# Mutations in a minibinder directed at a Cytophagales DUF3052 protein

The surface covered by this 83-residue minibinder combines β-strands, neighbouring loops and short stretches of helix, with hydrophobic side chains lying among charged ones. It belongs to a DUF3052 domain-containing protein from Cytophagales. All structures and binding effects here are computed rather than measured, and may be mistaken.

Target sequence: MDSVFKKMNLKDHNEVFVIDAPESFNANIQRLPSKIKVYRNIDNAEEIEFIVIFVTLKEQIDASFSQIKSRLAGDALVWYCYPKGSSKKYKCDFNRDNGWQVLGDAGLEPVRMVAIDEDWSALRFRKVEYVKKMTRRKSMAMSKEGKIKTKGGVNKNLKK

Starting binder: DEREEALRELARALKEYFEKYGKRSEEALEEFLDYLDIKGLLIQEFDEYGNLHLILERNGEEYVIPEYELYREALELYRRENR

Modelled complex:
């Protein structure tokens, strides 16, 4: 199992959708077991359980999500990958904390961050009805400070 | 305790990153965390308020440090040692 896909929590899935990936991600795809079918588009997708979408523009977030939102099956893993601020190859017009309104409006919340490589980070979104693991980590900041966000950790656009 | 020791170690590493990079922005913090994530040294998860938490393993135990707490501690170290 590829290390990035393992961090993305790929487990028992037989199908993976990988949309608009850079050439640098081809090696990660090639390390997947041959039994896993990798689709590069959603044209014939009826039920999406695991999807990875690479974006560099806010409009690409909006457009791609509008295409997949009605096809997300069950507790689907939705990963959006975007350029790091330190990337010399790629730029984006959004960031970790801003640009994700369409997902929030559809009832998805961010649950995890993963670093892919020197250029790309990934943010996992999950349907709010399945967000139970976050509350089970009871040691997570339930303090007064944690309830009053600081500048360094505010994710306002995803909070409804 | 062990969580506080882990926090102090991370805050010092982040402060040294700020010095090397010449900036103390939220972007620099994110780059530091991505670097550690690539090395497999932490897991990054969000709580119900949208705050990022860093999950670390030390001596077989799991510790949770809020991103805002790490950032505050590193900025305090930076200011104290760089005037």
């Amino acid at each position: 199992m590829d290390s990035v896909f393992k961090k993305m929590n790929l487990k028992d899935h037989n199908e993976v959708f990988v949309i608009d990936a850079p050439e640098s991600f081809n090696a990660n795809i090639q390390r997947l077991p041959s039994k896993i079918k990798v689709y590069r588009n959603i044209d014939n997708a009826e039920e999406i359980e695991f999807i990875v979408i690479f974006v560099t523009l806010k409009e690409q977030i909006d457009a791609s999500f509008s295409q997949i939102k009605s096809r997300l099956a069950g507790d689907a893993l939705v990963w959006y990958c975007y350029p790091k601020g330190s990337s010399k190859k790629y730029k984006c017009d959004f960031n970790r904390d801003n640009g994700w309104q369409v997902l929030g409006d559809a009832g998805l919340e961010p649950v995890r961050m993963v670093a892919i490589d020197e250029d790309w980070s990934a943010l996992r979104f999950r349907k709010v009805e399945y967000v139970k693991k976050m509350t089970r980590r009871k040691s997570m900041a339930m303090s007064k400070e944690g309830k009053i966000k600081t500048k360094g950790g505010v994710n306002k656009n995803l909070k409804k | 305790d062990e969580r506080e020791e882990a926090l102090r170690e991370l805050a010092r590493a982040l402060k040294e990153y700020f010095e090397k990079y010449g900036k103390r922005s939220e972007e620099a913090l994110e780059e530091f965390l991505d670097y550690l994530d690539i090395k497999g040294l932490l897991i990054q998860e969000f709580d119900e308020y949208g705050n990022l938490h860093l999950i670390l393993e030390r001596n077989g135990e799991e510790y949770v440090i809020p991103e805002y707490e790490l950032y505050r501690e590193a900025l305090e170290l930076y200011r104290r040692e760089n005037r």

The binder's second helix lies across the target's loops and strands, while its first strand pairs with target Val111 and Met113. Each mutant is made from, and compared with, the reference: the best design so far, initially the starting binder. All mutations are in the binder.

## 1. Glu45Asp + Val64Ala + Tyr71Gln

Glu45, in the first strand, packs against target Arg112 and forms a salt bridge with Arg137. Val64, in the third strand, touches target Met140, while Tyr71, in the third helix, has no stable partner. Predicted binding is much weaker. The binder shifts, with Asp45 bridging both target arginines, Ala64 still against Met140 and Gln71 meeting Leu158. These contacts do not explain the loss.

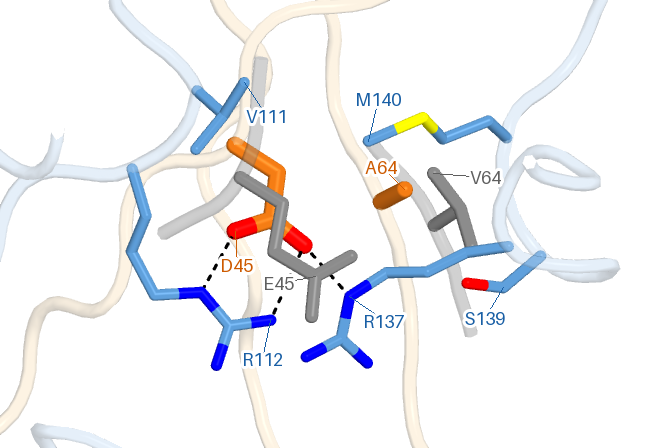
Glu45Asp and Val64Ala near target Arg112, Arg137 and Met140, with old side chains gray, new ones orange and target residues blue. Here and below, any dashes link polar atoms that lie close in one sampled model; only those that persist from model to model count as bonds in the text.

## 2. Glu26Gln + Glu45Phe + Tyr49Ala

Glu26, in the second helix, rests on target Lys151 near the like-charged Asp97. Glu45 meets the two target arginines, and loop residue Tyr49 lies against target Lys147. The modelled interface deteriorates sharply, and the binder cannot be placed reliably. Removing two acids and a ring from beside basic residues may outweigh any relief of repulsion.

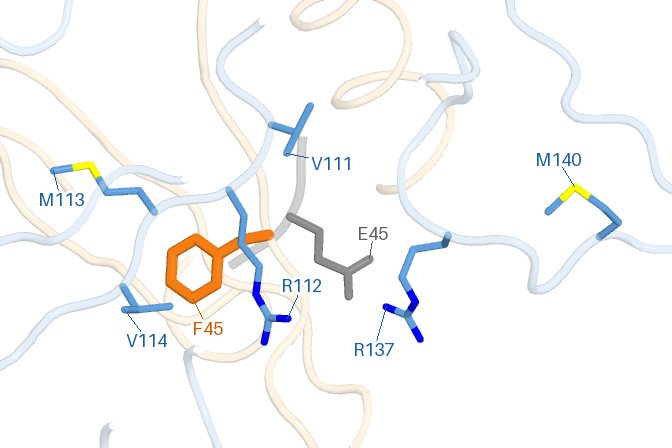
Glu45Phe near target Arg112, Arg137 and Met140.

## 3. Ile43Glu + Asp47Tyr + Arg72His

In the first strand, Ile43 contacts target Arg112, and Asp47 grazes Met134 and Ala141. Arg72, in the third helix, pairs with target Glu145. The combination is predicted to destabilize the complex greatly, leaving no dependable binding geometry. Lost hydrophobic contact, added bulk or a broken ion pair could each contribute.

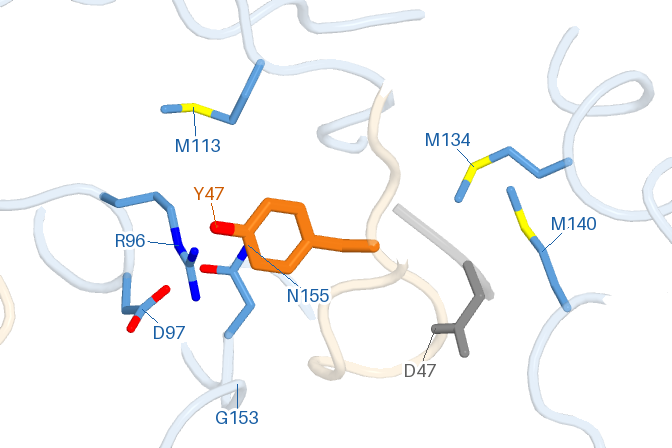
Asp47Tyr, overlaid on the reference pose, near target Met113, Met134 and Met140.

## 4. Glu27Asn + Phe46Glu + Val64Thr

Glu27, in the second helix, brushes target Gly85 and Ser86, and Val64 touches Met140. Phe46 hydrogen-bonds backbone to backbone with target Val111 and nestles among Arg96, Pro110, Val111, Arg112, Met113 and Leu123. The predicted effect is strongly negative, and the binder's position becomes uncertain. Putting a carboxylate into this largely nonpolar pocket is a likely cause, although that mutation is not tested alone.

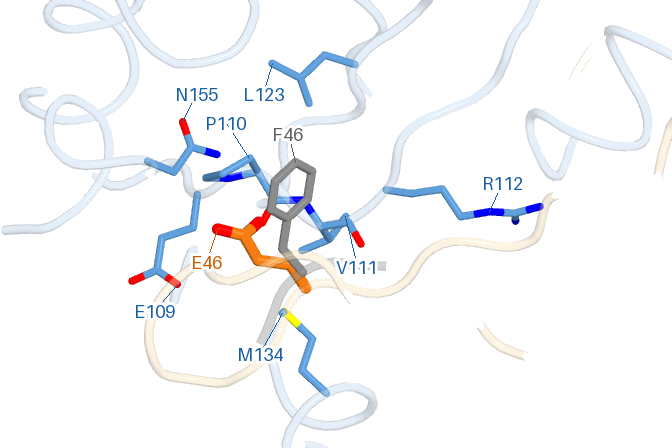
Phe46Glu, overlaid on the reference pose, among target Pro110, Val111, Arg112 and Leu123.

## 5. His53Asn

His53, in the second strand, sits against target Ala141. Predicted binding is essentially unchanged, and the reference is retained. The binder moves, Asn53 only skims target Met140, and binder Asn51 gains packing against target Gly146. The imidazole ring therefore seems dispensable.

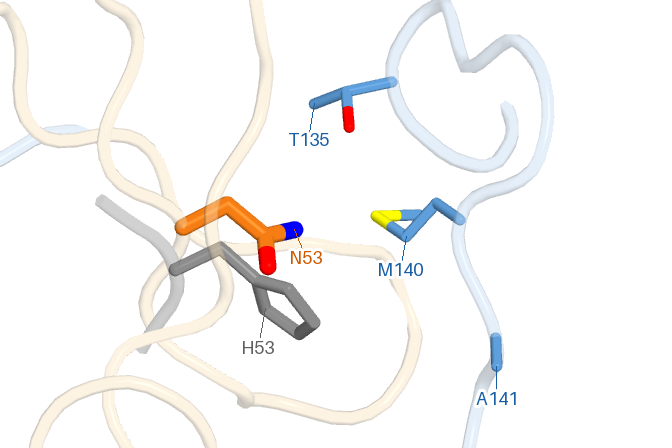
His53Asn beside target Met140 and Ala141.

## 6. Glu27Met + Glu67Leu + Tyr71Arg

Glu27 lightly contacts target Gly85 and Ser86. In the third helix, Glu67 forms a salt bridge with target Arg96, and Tyr71 has no regular partner. The modelled interface deteriorates markedly. Met27 settles on target Gly85, but neither Leu67 nor Arg71 finds a lasting contact. As the binder shifts, its Tyr68 loses a hydrogen bond to the target Gly146 backbone and its Arg72 separates from target Glu145, suggesting that the third helix has loosened.

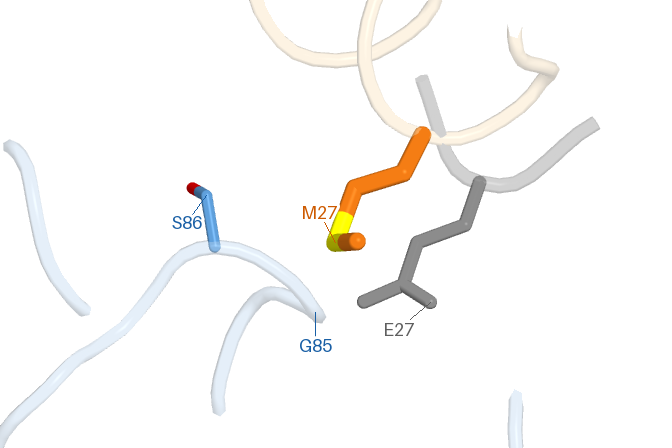
Glu27Met beside target Gly85 and Ser86.

## 7. Asp37Leu

Asp37, in the second helix, binds target Lys7 through a salt bridge and a backbone hydrogen bond. It also packs against target Val114 and Ala115 and hydrogen-bonds to the Ala115 backbone. Predicted binding is far weaker, with no reliable placement of the binder. Leucine is similar in shape but lacks charge and side-chain acceptors, so the polar interactions probably matter.

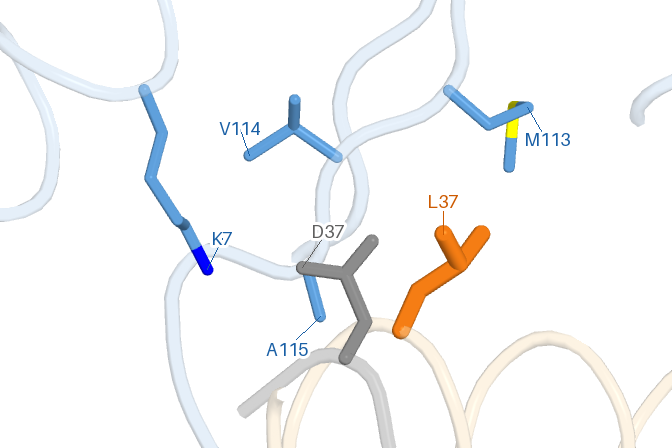
Asp37Leu, overlaid on the reference pose, near target Lys7, Val114 and Ala115.

## 8. Asp37Ser

A small polar residue now replaces the aspartate that links target Lys7 and Ala115. This mutation is predicted to destabilize the complex severely. Ser37 makes only glancing contact with target Ala115. In the shifted complex, binder Glu45 gains a salt bridge to target Arg112, while binder Tyr49 leaves target Lys147. Taken with the leucine result, this suggests a need for the carboxylate's charge and reach, which a short hydroxyl side chain cannot supply.

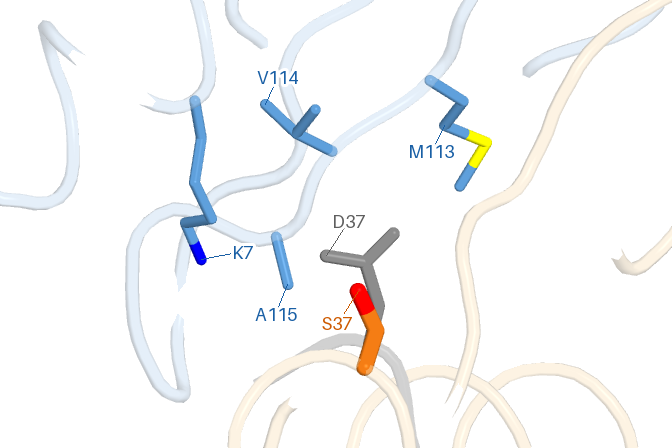
Asp37Ser near target Lys7, Val114 and Ala115.

## 9. Glu45Phe + Phe46Tyr + Tyr68Phe

Glu45 pairs with target Arg137, and Phe46 fills the pocket by target Pro110 and Leu123. Tyr68 lies against target Glu145 and Gly146, hydrogen-bonding to the latter's backbone. The predicted effect is heavily negative, and no trustworthy arrangement emerges. The mutant removes a charge, adds a hydroxyl to the pocket residue and deletes another from Tyr68; their separate costs are unknown.

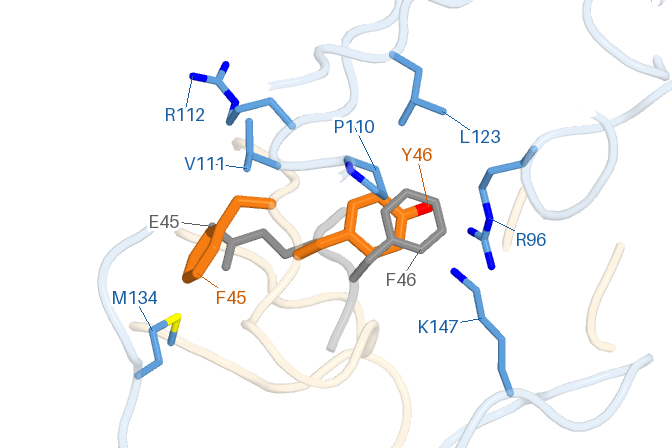
Phe46Tyr and Glu45Phe near target Arg96, Pro110, Arg112 and Leu123.

## 10. Glu27Ala + Glu30Asp + Val64Ile

Glu27 skims target Gly85 and Ser86, and Val64 contacts Met140. Glu30, in the second helix, forms a salt bridge with target Arg96 close to the like-charged Asp97. Predicted binding is weaker. Asp30 keeps the salt bridge, but Ala27 and Ile64 have no persistent partners, and the shifted binder loses packing between its Asp34 and target Ala115. Reduced surface contact may account for the decline.

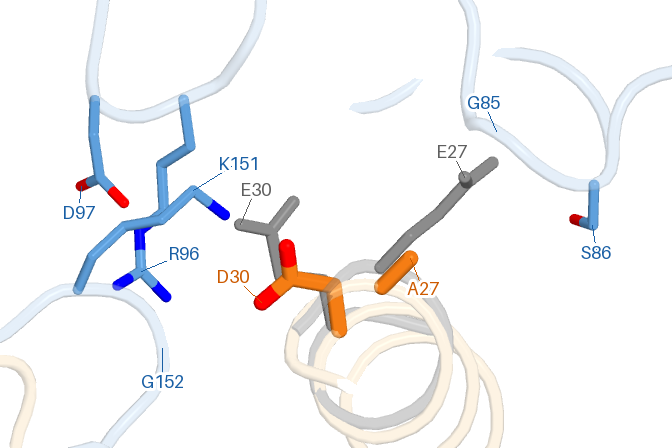
Glu30Asp and Glu27Ala near target Gly85, Ser86, Arg96 and Asp97.

## 11. Glu27Pro + Tyr49His + Val64Leu

Glu27 borders target Gly85 and Ser86, Tyr49 rests on target Lys147, and Val64 meets target Met140. The modelled interface deteriorates greatly, leaving the binding mode unresolved. Proline lacks the backbone NH used in helical hydrogen bonding and could distort the second helix, though the other mutations may contribute.

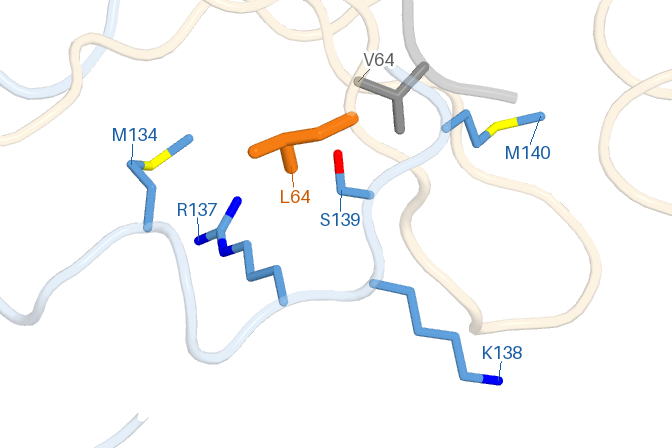
Val64Leu near target Met134, Arg137 and Met140.

## 12. Asp47Glu

Asp47, at the end of the paired stretch of the first strand, has only marginal contact with target Met134 and Ala141. Lengthening it is predicted to destabilize the complex substantially, and the binder finds no well-defined position. Such sparse contacts do not explain the result. Aspartate often supports turns by bonding to nearby backbone, so it may help shape the adjoining binder loop.

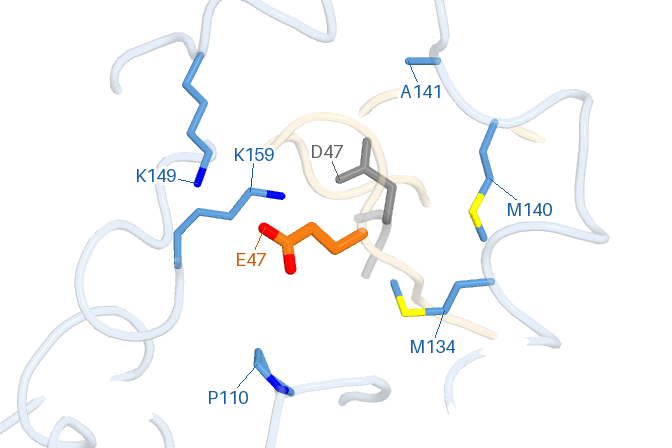
Asp47Glu, overlaid on the reference pose, near target Met134, Met140 and Ala141.

## 13. Glu45Leu + Asp47Val + Glu67Thr

Glu45 and Glu67 pair with target Arg137 and Arg96, respectively, while Asp47 grazes target Met134 and Ala141. Predicted binding falls steeply, and the binder's placement is unreliable. Removing three acids from an arginine-rich site is plausibly costly, but the sensitivity of position 47 might suffice.

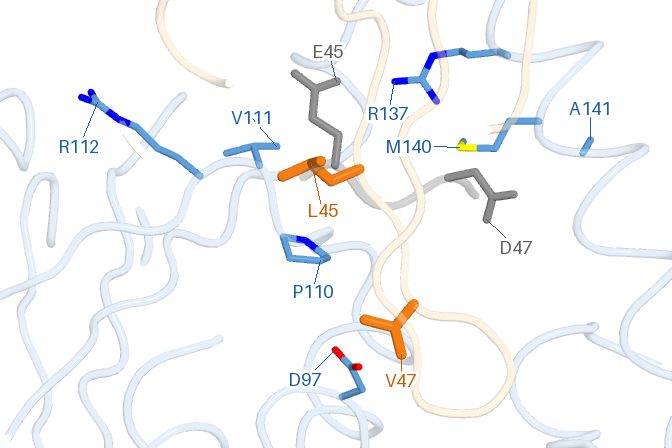
Glu45Leu and Asp47Val near target Arg112, Arg137, Met140 and Ala141.

## 14. Glu31Asp

Glu31, in the second helix, lies against target Ser86. The modelled interface improves, and this mutant becomes the reference. Asp31 preserves the packing and adds a hydrogen bond to Ser86. The shorter, less flexible side chain probably holds its carboxylate at a better distance from this target loop.

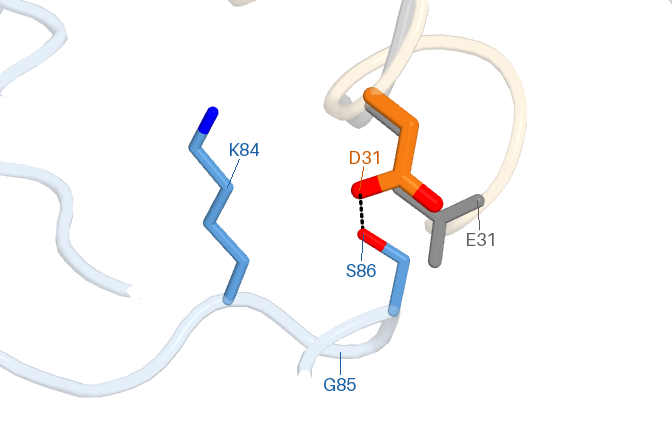
Glu31Asp beside target Lys84, Gly85 and Ser86.

## 15. Glu30Asp + Asp34Met + Tyr68Phe

In the new reference, Glu30 packs and pairs with target Arg96. Asp34, a helical turn away, contacts target Ala115, forms a salt bridge with Lys84 and hydrogen-bonds to Ser121. Tyr68 hydrogen-bonds to target Ser143 and rests on Glu145 and Gly146. The predicted effect is strongly negative, with no credible binding geometry. Methionine and phenylalanine cannot reproduce those polar bonds, a likely cost that cannot be assigned to either alone.

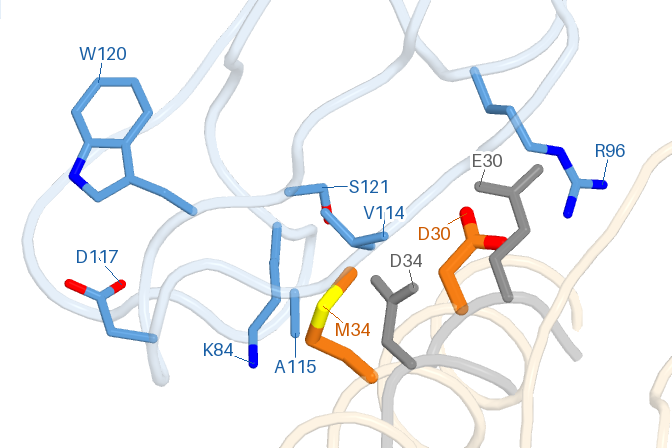
Asp34Met and Glu30Asp near target Lys84, Arg96, Ala115 and Ser121.

## 16. Glu30Trp + Ile38Leu + Glu62Asp

Glu30 pairs with target Arg96 but lies near the acidic Asp97. Ile38, in the second helix, contacts target Ala115 and Asp117, and Glu62, in the third strand, pairs with target Arg137. The combination is predicted to stabilize the complex, and it becomes the reference, with Asp31 carried forward.

Trp30 spreads over target Asn95, Arg96 and Asp97, Leu38 keeps the isoleucine's partners, and Asp62 has no stable contact. The binder shifts, and its Asp31 trades the earlier Ser86 hydrogen bond for bonds to the target Gly85 and Ser86 backbone. Binder Glu45 loses its bridge to target Arg137, and binder Tyr49 leaves target Lys147, so neither contact appears essential. Broader packing and relief of repulsion at position 30 could explain the gain, as could leucine's greater helix propensity; no mutant separates them.

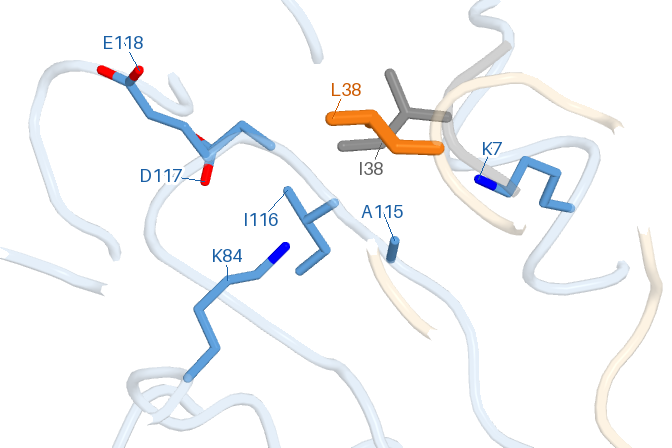
Ile38Leu near target Ala115, Ile116 and Asp117.

## 17. Val64Ile

Val64 now just brushes target Ala141. The predicted effect is neutral, so the reference stands. The binder shifts and Ile64 makes no consistent target contact, which suggests a peripheral position.

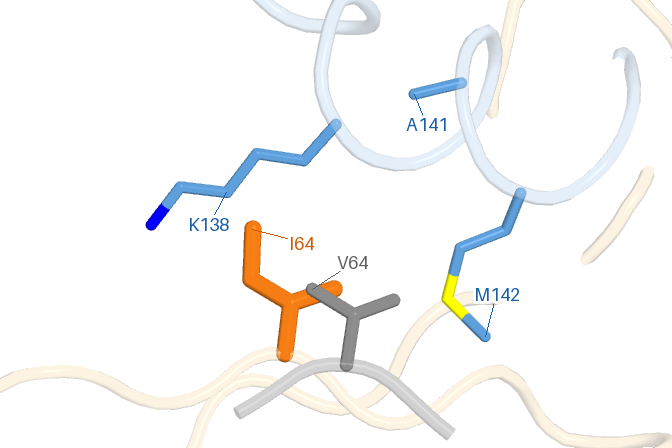
Val64Ile near target Lys138, Ala141 and Met142.

## The resulting design and the target's preferences

The best design is mutant 16, carrying Glu30Trp + Glu31Asp + Ile38Leu + Glu62Asp relative to the start. Its interface is modelled with confidence, and its predicted binding is much stronger than that of the starting binder.

Final binder: DEREEALRELARALKEYFEKYGKRSEEALWDFLDYLDLKGLLIQEFDEYGNLHLILERNGEDYVIPEYELYREALELYRRENR

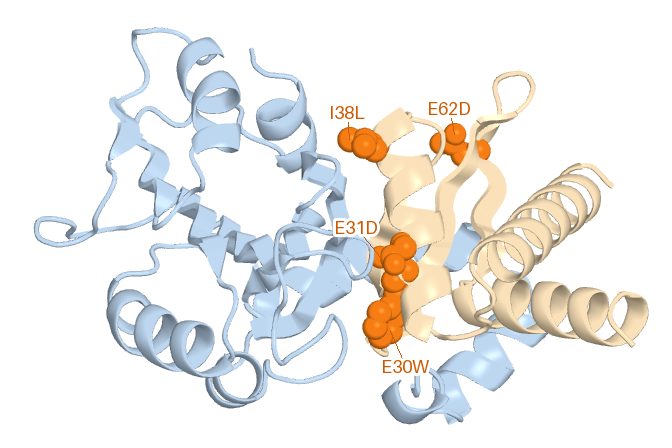
The final complex, with the target pale blue, the binder pale orange and side chains that differ from the start as orange spheres.

The predictions favor a second helix that presents short acidic side chains: Asp37 to target Lys7 and the Ala115 backbone, Asp31 to the target Gly85–Ser86 loop, and Asp34 to target Ser121. Single mutations support the first two. The best design also lays a broad aromatic ring at position 30 over target Asn95–Asp97, and an aliphatic side chain at 38 against target Ala115 and Asp117.

Beside this helix, the models retain backbone pairing of binder Gln44 and Phe46 with target Met113 and Val111, with the phenyl ring in its largely nonpolar pocket. Binder Glu67 pairs with target Arg96, and the Tyr68 hydroxyl reaches the target Gly146 backbone. The case for keeping Phe46, Glu67 and Tyr68 rests on their contacts and on combined mutations.

The predictions argue against replacing Asp37 or even lengthening Asp47, and more tentatively against polar groups at 46, proline in the second helix or removing several acids together. Asparagine at 53 and isoleucine at 64 appear tolerated but bring no predicted gain.